A protein surface that mixes positive and negative charges with a small nonpolar patch poses a hard chemical problem: a binder must pair the charges it buries while fitting closely over the nonpolar atoms between them. The transcription elongation factor Spt4 from Thermococcaceae presents such a site, built mostly from loops. The binder here is an antibody Fv, numbered sequentially along each chain. Every structure is a prediction, and every verdict on binding is computed from the modelled interface rather than measured.

Target: MAKERACRHCHYITTEDRCPVCGSRDLSDDWFDLVIVLDVESRIAKKLRESIPEAAKVPGKYAIRVR

Starting design: VH: QVQLVQSGAEVKKPGASVKVSCKGSGYTFTDYWMHWVRQAPGQRLEWIGEIHPKYGIARYNQKFKGRVTLTVDISASTAYMELSSLRSEDTAVYYCARENKNSSGLEIWGQGTLVTVSS VL: DVVMTQSPLSLPVTPGEPASISCRSSQSLLDKYGDLDLNWYLQKPGQSPQLLIYGASNRASGVPDRFSGSGSGTDFTLKISRVEAEDVGVYYCMQGLYKPVTFGQGTKVEIK

This is the structural model for those sequences.
Amino acid sequence: MAKERACRHCHYITTEDRCPVCGSRDLSDDWFDLVIVLDVESRIAKKLRESIPEAAKVPGKYAIRVR
Amino acid sequence: QVQLVQSGAEVKKPGASVKVSCKGSGYTFTDYWMHWVRQAPGQRLEWIGEIHPKYGIARYNQKFKGRVTLTVDISASTAYMELSSLRSEDTAVYYCARENKNSSGLEIWGQGTLVTVSS
Amino acid sequence: DVVMTQSPLSLPVTPGEPASISCRSSQSLLDKYGDLDLNWYLQKPGQSPQLLIYGASNRASGVPDRFSGSGSGTDFTLKISRVEAEDVGVYYCMQGLYKPVTFGQGTKVEIK
Repeated sequence: MAKERACRHCHYITTEDRCPVCGSRDLSDDWFDLVIVLDVESRIAKKLRESIPEAAKVPGKYAIRVR
Repeated sequence: QVQLVQSGAEVKKPGASVKVSCKGSGYTFTDYWMHWVRQAPGQRLEWIGEIHPKYGIARYNQKFKGRVTLTVDISASTAYMELSSLRSEDTAVYYCARENKNSSGLEIWGQGTLVTVSS
Repeated sequence: DVVMTQSPLSLPVTPGEPASISCRSSQSLLDKYGDLDLNWYLQKPGQSPQLLIYGASNRASGVPDRFSGSGSGTDFTLKISRVEAEDVGVYYCMQGLYKPVTFGQGTKVEIK
């Protein structure tokens, strides 16, 4: 069973070894606070980008915190 | 069983465009970065760019700035490379290649597509 | 761009003898996890490149154990312990840590 990890750069959650959004291999299994983004222009997507500028540029699952 | 099959050779005039296709089979197309690499006669391999099929997000070698577009058709498990404003120095064999699971190594290569640009 | 420099560019060999190819990068290829992002390919005459070594030292699937890779930081070596006739072609090193991805000039291995 593939473990979900969050990209330390854009916080996208993936089971891949390389982030499909930003291409980073810097992935962590130590993440918290799942946010599901359906619309990249939603208030939650914009709020997420206030602290994580590279986040929520595509729909998907994002972690608010990644260690 | 994992295979990348490219479209056939093309002959183009300077200023035209070419679109090369690369169909993947035997694996989950949306799980791997796909790269495009070319080789002019007698020259080293040259990286053109990469695309991840899931969202169609591509990254390009700045050398090709504005002239190359990478796209995918997920339903057809096919990647495309379009190169515009062709010049004679674009004469090359163009390859698609899939990253392996664990590294930047390009594990699976298409057979190559010769694009010849001549007057 | 990271420059990849191979030596020698031409390597005539006698079958059964060892061969060694060097690749030097203009920047360290060591990532933050301690892994080396250096890959080796063989392009046989008239064929697509095929992956031999990834991560500087790991043989790709189906690659004979006479091929081995080593290196650190900026200096990398591909060794063939006993060259066979099927090993002729052009060998390329490649780095994928920095974009754009870059390749060495190639080393043409041929039977003398």

In the starting model, heavy-chain Glu50 and Glu99 pair with target Arg18, and Glu99 also reaches target Arg25. Heavy-chain Trp33, His52, Tyr55 and Ile57 cover the region around target Pro20 and Val21, while light-chain Lys32 and Tyr33 hold target Asp26. Each mutant is made from and compared with the incumbent, the best design so far, and its mutations are kept only if it comes out ahead.

## Mutant 1

With phenylalanine in place of heavy-chain Trp33, histidine in place of heavy-chain Tyr55 and aspartate in place of light-chain Tyr33, the mutant comes out about level in the prediction. Phe33 loses target Gly23, His55 keeps the hydrogen bond to target Tyr12 but packs less widely, and Asp33 lets go of target Asp26. A new hydrogen bond from heavy-chain Arg59 to the target Val21 backbone may partly compensate.

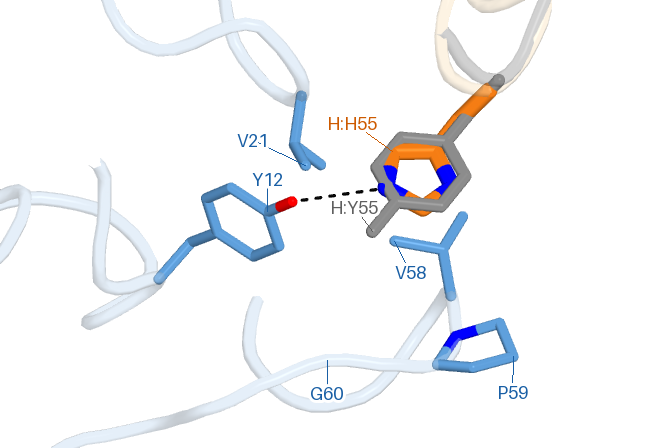
Histidine (orange) in place of heavy-chain Tyr55 (gray), with target residues including Tyr12, Val21 and Val58 in blue. Only one of the repeated predictions is pictured each time, with dashes for its possible hydrogen bonds; the description keeps to bonds found in a majority of the models.

## Mutant 2

Serine in place of heavy-chain Asp31, phenylalanine in place of heavy-chain Trp33 and methionine in place of light-chain Lys99 are together predicted to destabilize the complex. Asp31 and Lys99 sit near like charges, target Glu16 and Arg18 respectively, so removing them looks favorable. The smaller ring may outweigh that relief, but the mutant's placement is too uncertain to tell.

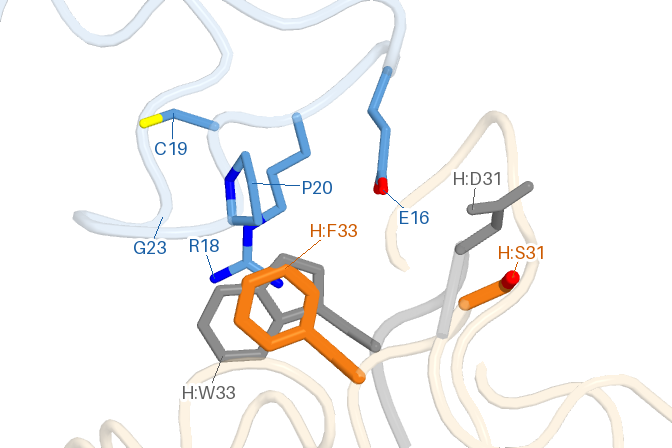
Phenylalanine and serine in place of heavy-chain Trp33 and Asp31, near target Glu16, Arg18 and Pro20.

## Mutant 3

On its own, phenylalanine in place of heavy-chain Trp33 comes out behind in the prediction. Tryptophan spreads across target Arg18, Pro20 and Gly23. No reliable model of the new complex emerges, but the starting design probably depends on that broad ring.

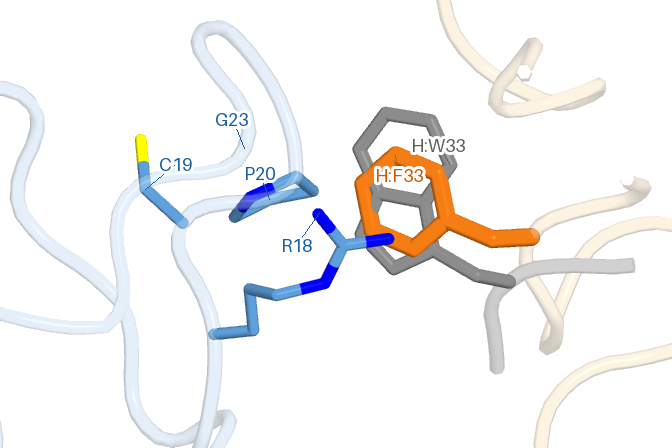
Phenylalanine in place of heavy-chain Trp33, beside target Arg18, Pro20 and Gly23.

## Mutant 4

The heavy chain takes glutamate in place of Asp31, tyrosine in place of Glu99 and histidine in place of Asn102, and falls far behind in the prediction. Tyrosine cannot reproduce the salt bridges to target Arg18 and Arg25. That is a likely cost, though the mutations are not separated and the new contacts are uncertain.

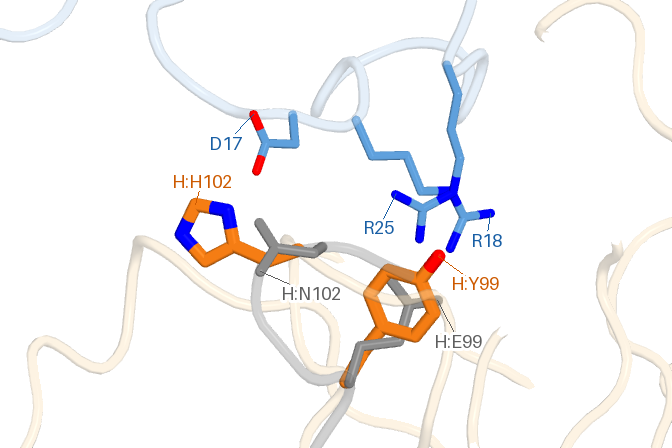
Tyrosine and histidine in place of heavy-chain Glu99 and Asn102, overlaid on the incumbent's pose near target Asp17, Arg18 and Arg25.

## Mutant 5

Strong destabilization is predicted for glycine in place of Trp33, tryptophan in place of Arg59 and asparagine in place of Lys101, all in the heavy chain. Glycine removes the ring lying on target Arg18, and the arginine that hydrogen-bonds to the target Cys22 backbone also goes. Either loss could matter, and there is no dependable structure to decide between them.

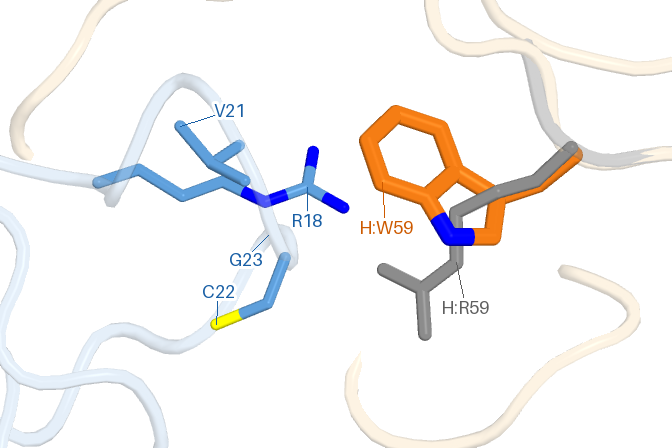
Tryptophan in place of heavy-chain Arg59, overlaid on the incumbent's pose near target Arg18, Val21 and Cys22.

## Mutant 6

Alanine in place of heavy-chain His52, with phenylalanine in place of light-chain Tyr33, comes out far behind in the prediction. Both mutations delete hydrogen-bonding groups, which serve target Glu16 and Asp26 respectively. The binder cannot be placed with confidence, but leaving these carboxylates without their partners is a plausible penalty.

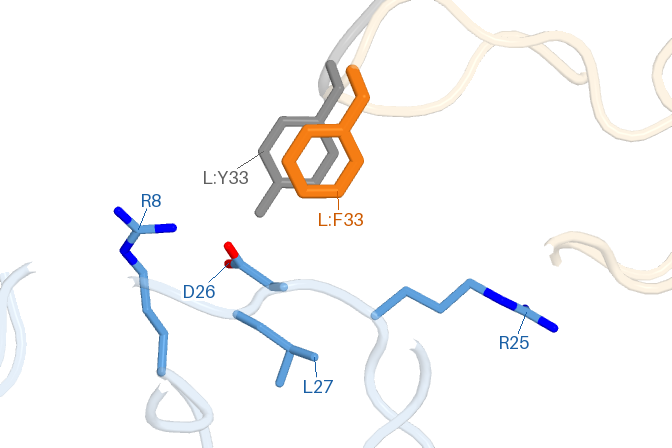
Phenylalanine in place of light-chain Tyr33, near target Arg8, Arg25 and Asp26.

## Mutant 7

Serine in place of heavy-chain Asp31 and histidine in place of heavy-chain Tyr55 are predicted to stabilize the complex, and this mutant becomes the incumbent. Neutral Ser31 only grazes target Glu16, presumably easing the repulsion between acids. His55 keeps the hydrogen bond to target Tyr12 and the packing against target Val58, while giving up target Val21 and Pro59. Neither mutation can be credited alone.

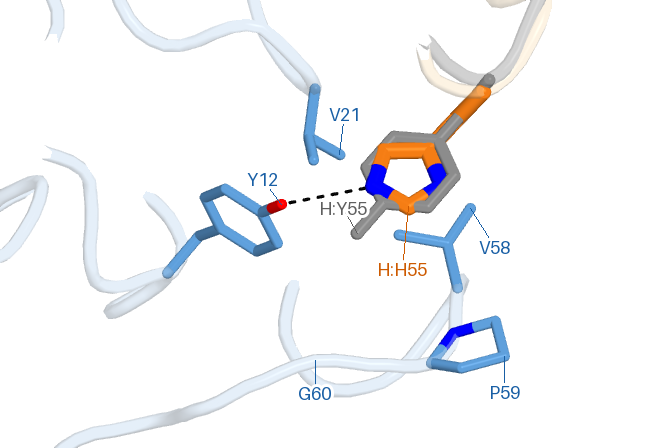
Histidine in place of heavy-chain Tyr55, with target Tyr12, Val21, Val58 and Pro59.

## Mutant 8

Valine in place of heavy-chain Ile57 comes out ahead in the prediction and is carried forward. The shorter side chain still rests against target Val21, and elsewhere light-chain Tyr33 gains a hydrogen bond to target Arg8. The binder may settle a little differently, as the local contacts do not explain the gain.

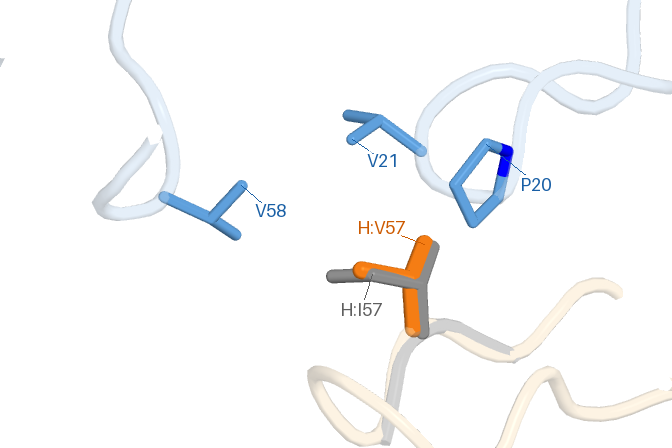
Valine in place of heavy-chain Ile57, beside target Pro20, Val21 and Val58.

## Mutant 9

Tryptophan in place of heavy-chain Glu99 and aspartate in place of heavy-chain Ser104 are predicted to destabilize the complex greatly. The acid bridging target Arg18 and Arg25 again gives way to a bulky neutral ring. A new acid at a position that only skims Arg25 apparently cannot make up for it, although the mutant's geometry is unresolved.

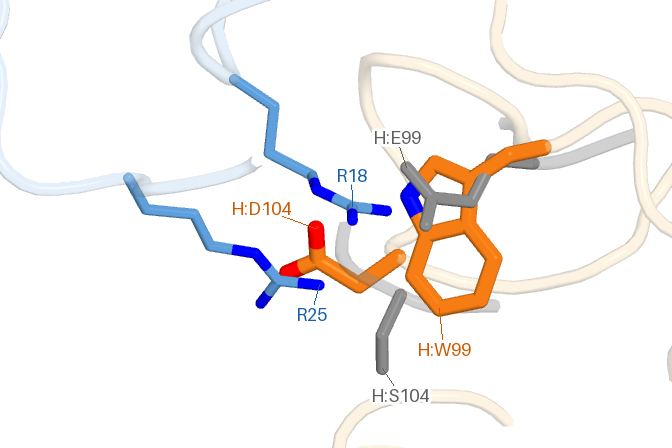
Tryptophan and aspartate in place of heavy-chain Glu99 and Ser104, near target Arg18 and Arg25.

## Mutant 10

Histidine in place of light-chain Asp37 leaves the prediction essentially unchanged, so the incumbent stands. The aspartate has no lasting target contact, and the histidine merely brushes target Arg25, as suits a peripheral position. A new backbone hydrogen bond from heavy-chain Asn102 to target Asp17 brings no evident benefit.

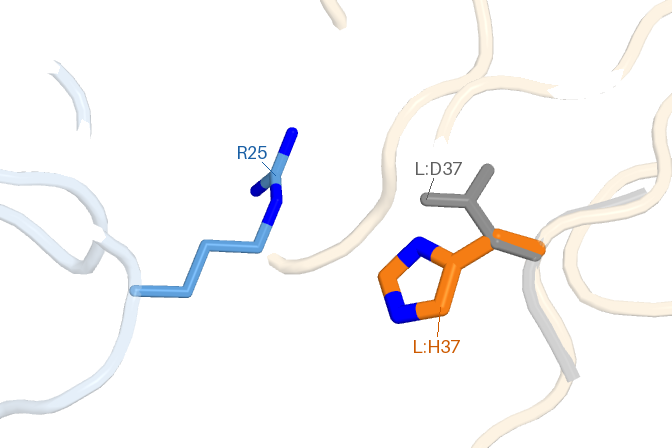
Histidine in place of light-chain Asp37, near target Arg25.

## Mutant 11

Combining serine in place of heavy-chain Val57, aspartate in place of heavy-chain Ser103 and leucine in place of light-chain Lys32 puts the mutant far behind in the prediction. Ser57 still touches target Val21 and adds a hydrogen bond to its backbone. However, Asp103 loses the backbone hydrogen bond to target Arg25, Leu32 cannot form the salt bridge to target Asp26, and light-chain Tyr33 trades target Arg8 and Asp26 for nearby backbone. Disruption of this polar network is the likely cost.

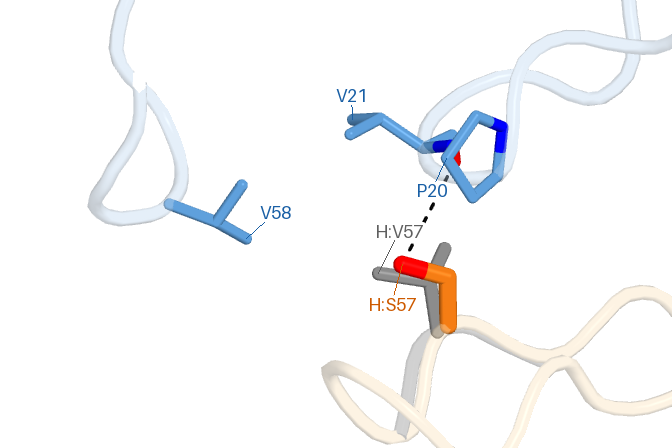
Serine in place of heavy-chain Val57, beside target Pro20, Val21 and Val58.

## Mutant 12

With methionine in place of heavy-chain His52 and tryptophan in place of heavy-chain Lys54, the complex is predicted to be greatly destabilized. Lys54 hardly reaches target Tyr12 in the incumbent, whereas His52 hydrogen-bonds to target Glu16. Losing the histidine is the more obvious suspect, but without a trustworthy model, crowding by tryptophan remains possible.

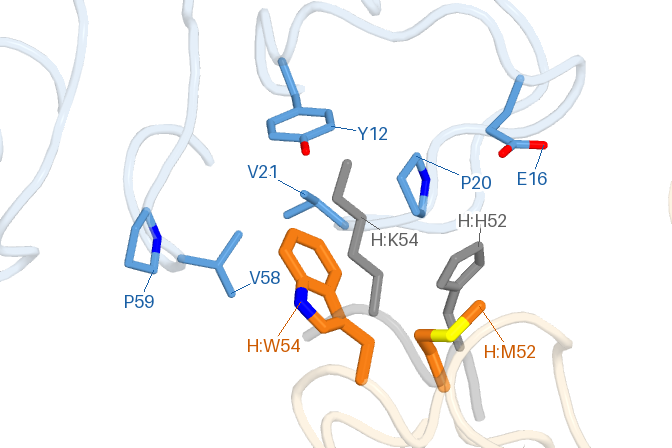
Methionine and tryptophan in place of heavy-chain His52 and Lys54, near target Tyr12, Glu16 and Pro20.

## Mutant 13

A heavy chain with phenylalanine in place of both Trp33 and His55, and aspartate in place of Glu107, comes out behind in the prediction. Phe33 retains only target Arg18, and Phe55 packs against target Tyr12 but cannot hydrogen-bond to it. Position 107 stays out of contact. Heavy-chain Val57 also leaves target Val21, and light-chain Tyr33 loses its bonds to target Arg8 and Asp26, so the cost may be widely spread.

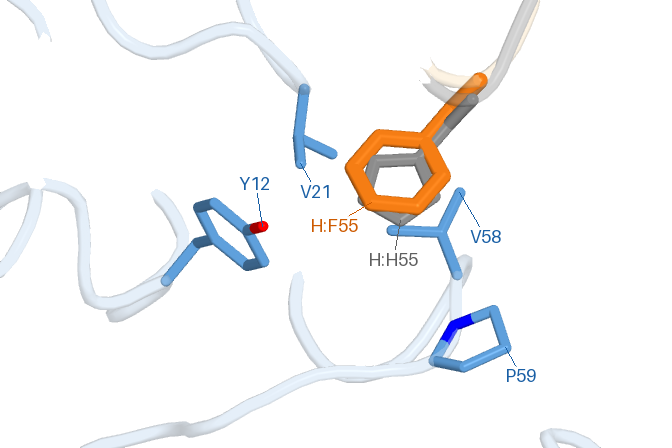
Phenylalanine in place of heavy-chain His55, with target Tyr12, Val21 and Val58.

## Mutant 14

Phenylalanine in place of heavy-chain Trp33, arginine in place of light-chain Lys32 and aspartate in place of light-chain Tyr33 are predicted to destabilize the complex severely. Arg32 preserves the salt bridge to target Asp26, but Asp33 drops the hydrogen bonds to target Arg8 and Asp26. Phe33 covers less surface, and heavy-chain Val57 slips off target Val21. Mutant 1 tolerates the same Phe33 and Asp33, so their cost may depend on the accompanying residues.

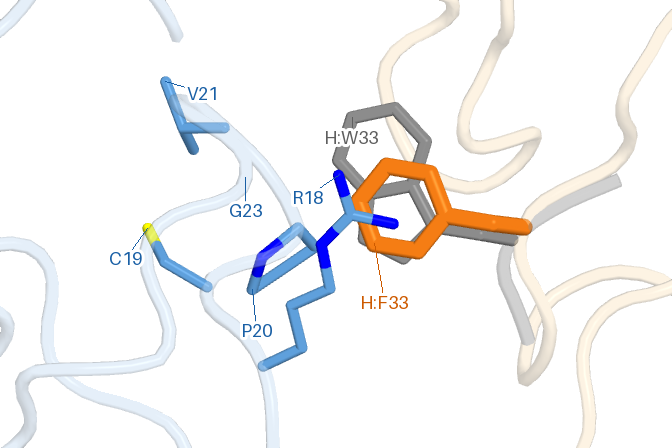
Phenylalanine in place of heavy-chain Trp33, near target Arg18, Pro20 and Val21.

## Mutant 15

A lone mutation, glutamine in place of heavy-chain His52, comes out far behind in the prediction. Glutamine still lies against target Pro20 but loses the hydrogen bond to target Glu16, and a new bond from heavy-chain Ser31 to Glu16 does not rescue it. Polarity alone seems insufficient: the rigid histidine ring probably holds its donor where the carboxylate needs it.

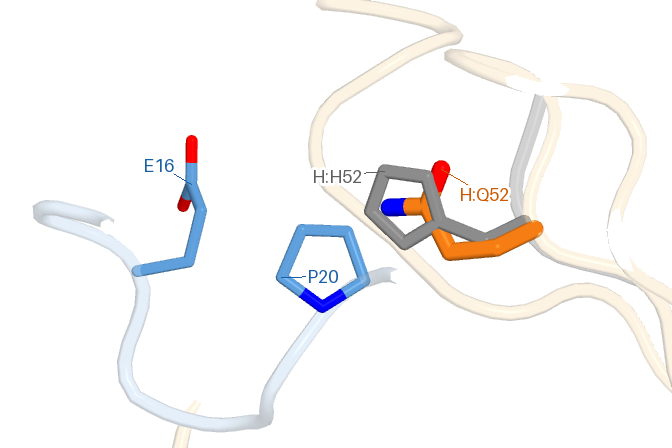
Glutamine in place of heavy-chain His52, beside target Glu16 and Pro20.

## Mutant 16

Phenylalanine in place of heavy-chain Trp33, arginine in place of heavy-chain Asn100 and phenylalanine in place of light-chain Ala60 are predicted to stabilize the complex, and all are kept. Phe33 touches only target Arg18, and neither Arg100 nor Phe60 makes a persistent target contact. Elsewhere, heavy-chain Lys101 gains a salt bridge to target Glu16, and heavy-chain Arg59 bonds to the target Val21 backbone and packs against target Cys22, though light-chain Tyr33 loses target Arg8. The benefit may come indirectly from repositioned loops, and it cannot be assigned to one mutation.

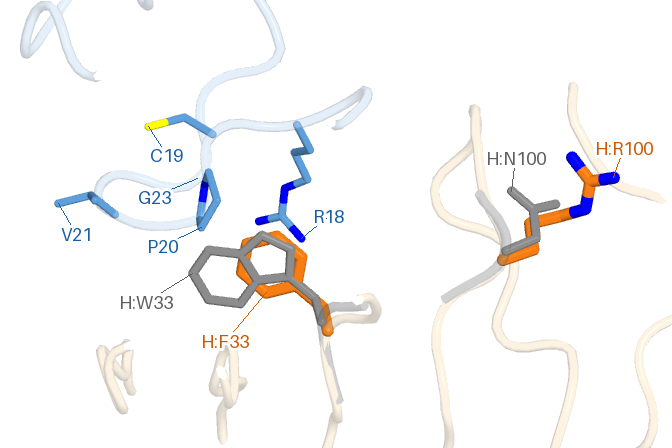
Phenylalanine and arginine in place of heavy-chain Trp33 and Asn100, with target Arg18, Pro20 and Val21.

## What the target asks of a binder

Mutant 16 is the best design overall, far ahead of the start in the prediction and with a confidently modelled interface. It carries heavy-chain Ser31, Phe33, His55, Val57 and Arg100, and light-chain Phe60.

Final design: VH: QVQLVQSGAEVKKPGASVKVSCKGSGYTFTSYFMHWVRQAPGQRLEWIGEIHPKHGVARYNQKFKGRVTLTVDISASTAYMELSSLRSEDTAVYYCARERKNSSGLEIWGQGTLVTVSS VL: DVVMTQSPLSLPVTPGEPASISCRSSQSLLDKYGDLDLNWYLQKPGQSPQLLIYGASNRFSGVPDRFSGSGSGTDFTLKISRVEAEDVGVYYCMQGLYKPVTFGQGTKVEIK

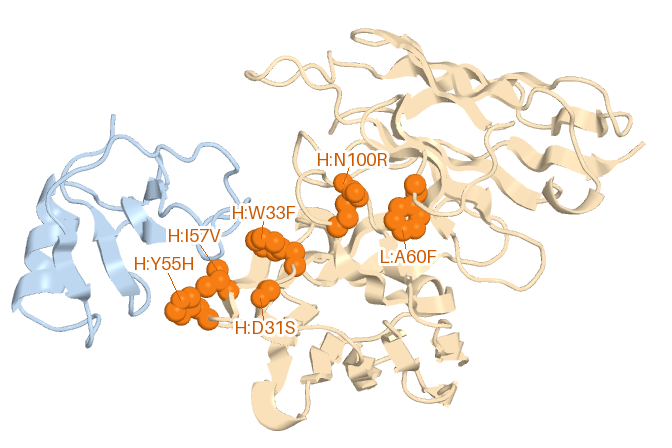
The final complex, with the target pale blue, the binder pale orange and the side chains that differ from the start as orange spheres.

The predictions favor precise partners for the target's charges. The clearest case is heavy-chain His52 against target Glu16 and Pro20. Acids at heavy-chain 50 and 99 pair with target Arg18, the latter also with Arg25, and heavy-chain Lys101 meets target Glu16 and Asp17. Target Asp26 is served by a positive side chain at light-chain 32 and a tyrosine at light-chain 33.

For packing, they favor valine at heavy-chain 57 against target Val21, a ring at heavy-chain 55 that can hydrogen-bond to target Tyr12, and an aromatic at heavy-chain 33 over target Arg18. Tryptophan is the safer aromatic there, since phenylalanine comes out ahead in only one combination. A small neutral residue at heavy-chain 31 appears to suit the neighboring target Glu16.

The predictions argue most directly against replacing heavy-chain His52. On the less direct evidence of combined mutations, they also disfavor an aromatic in place of heavy-chain Glu99 and stripping target Asp26 of its polar partners.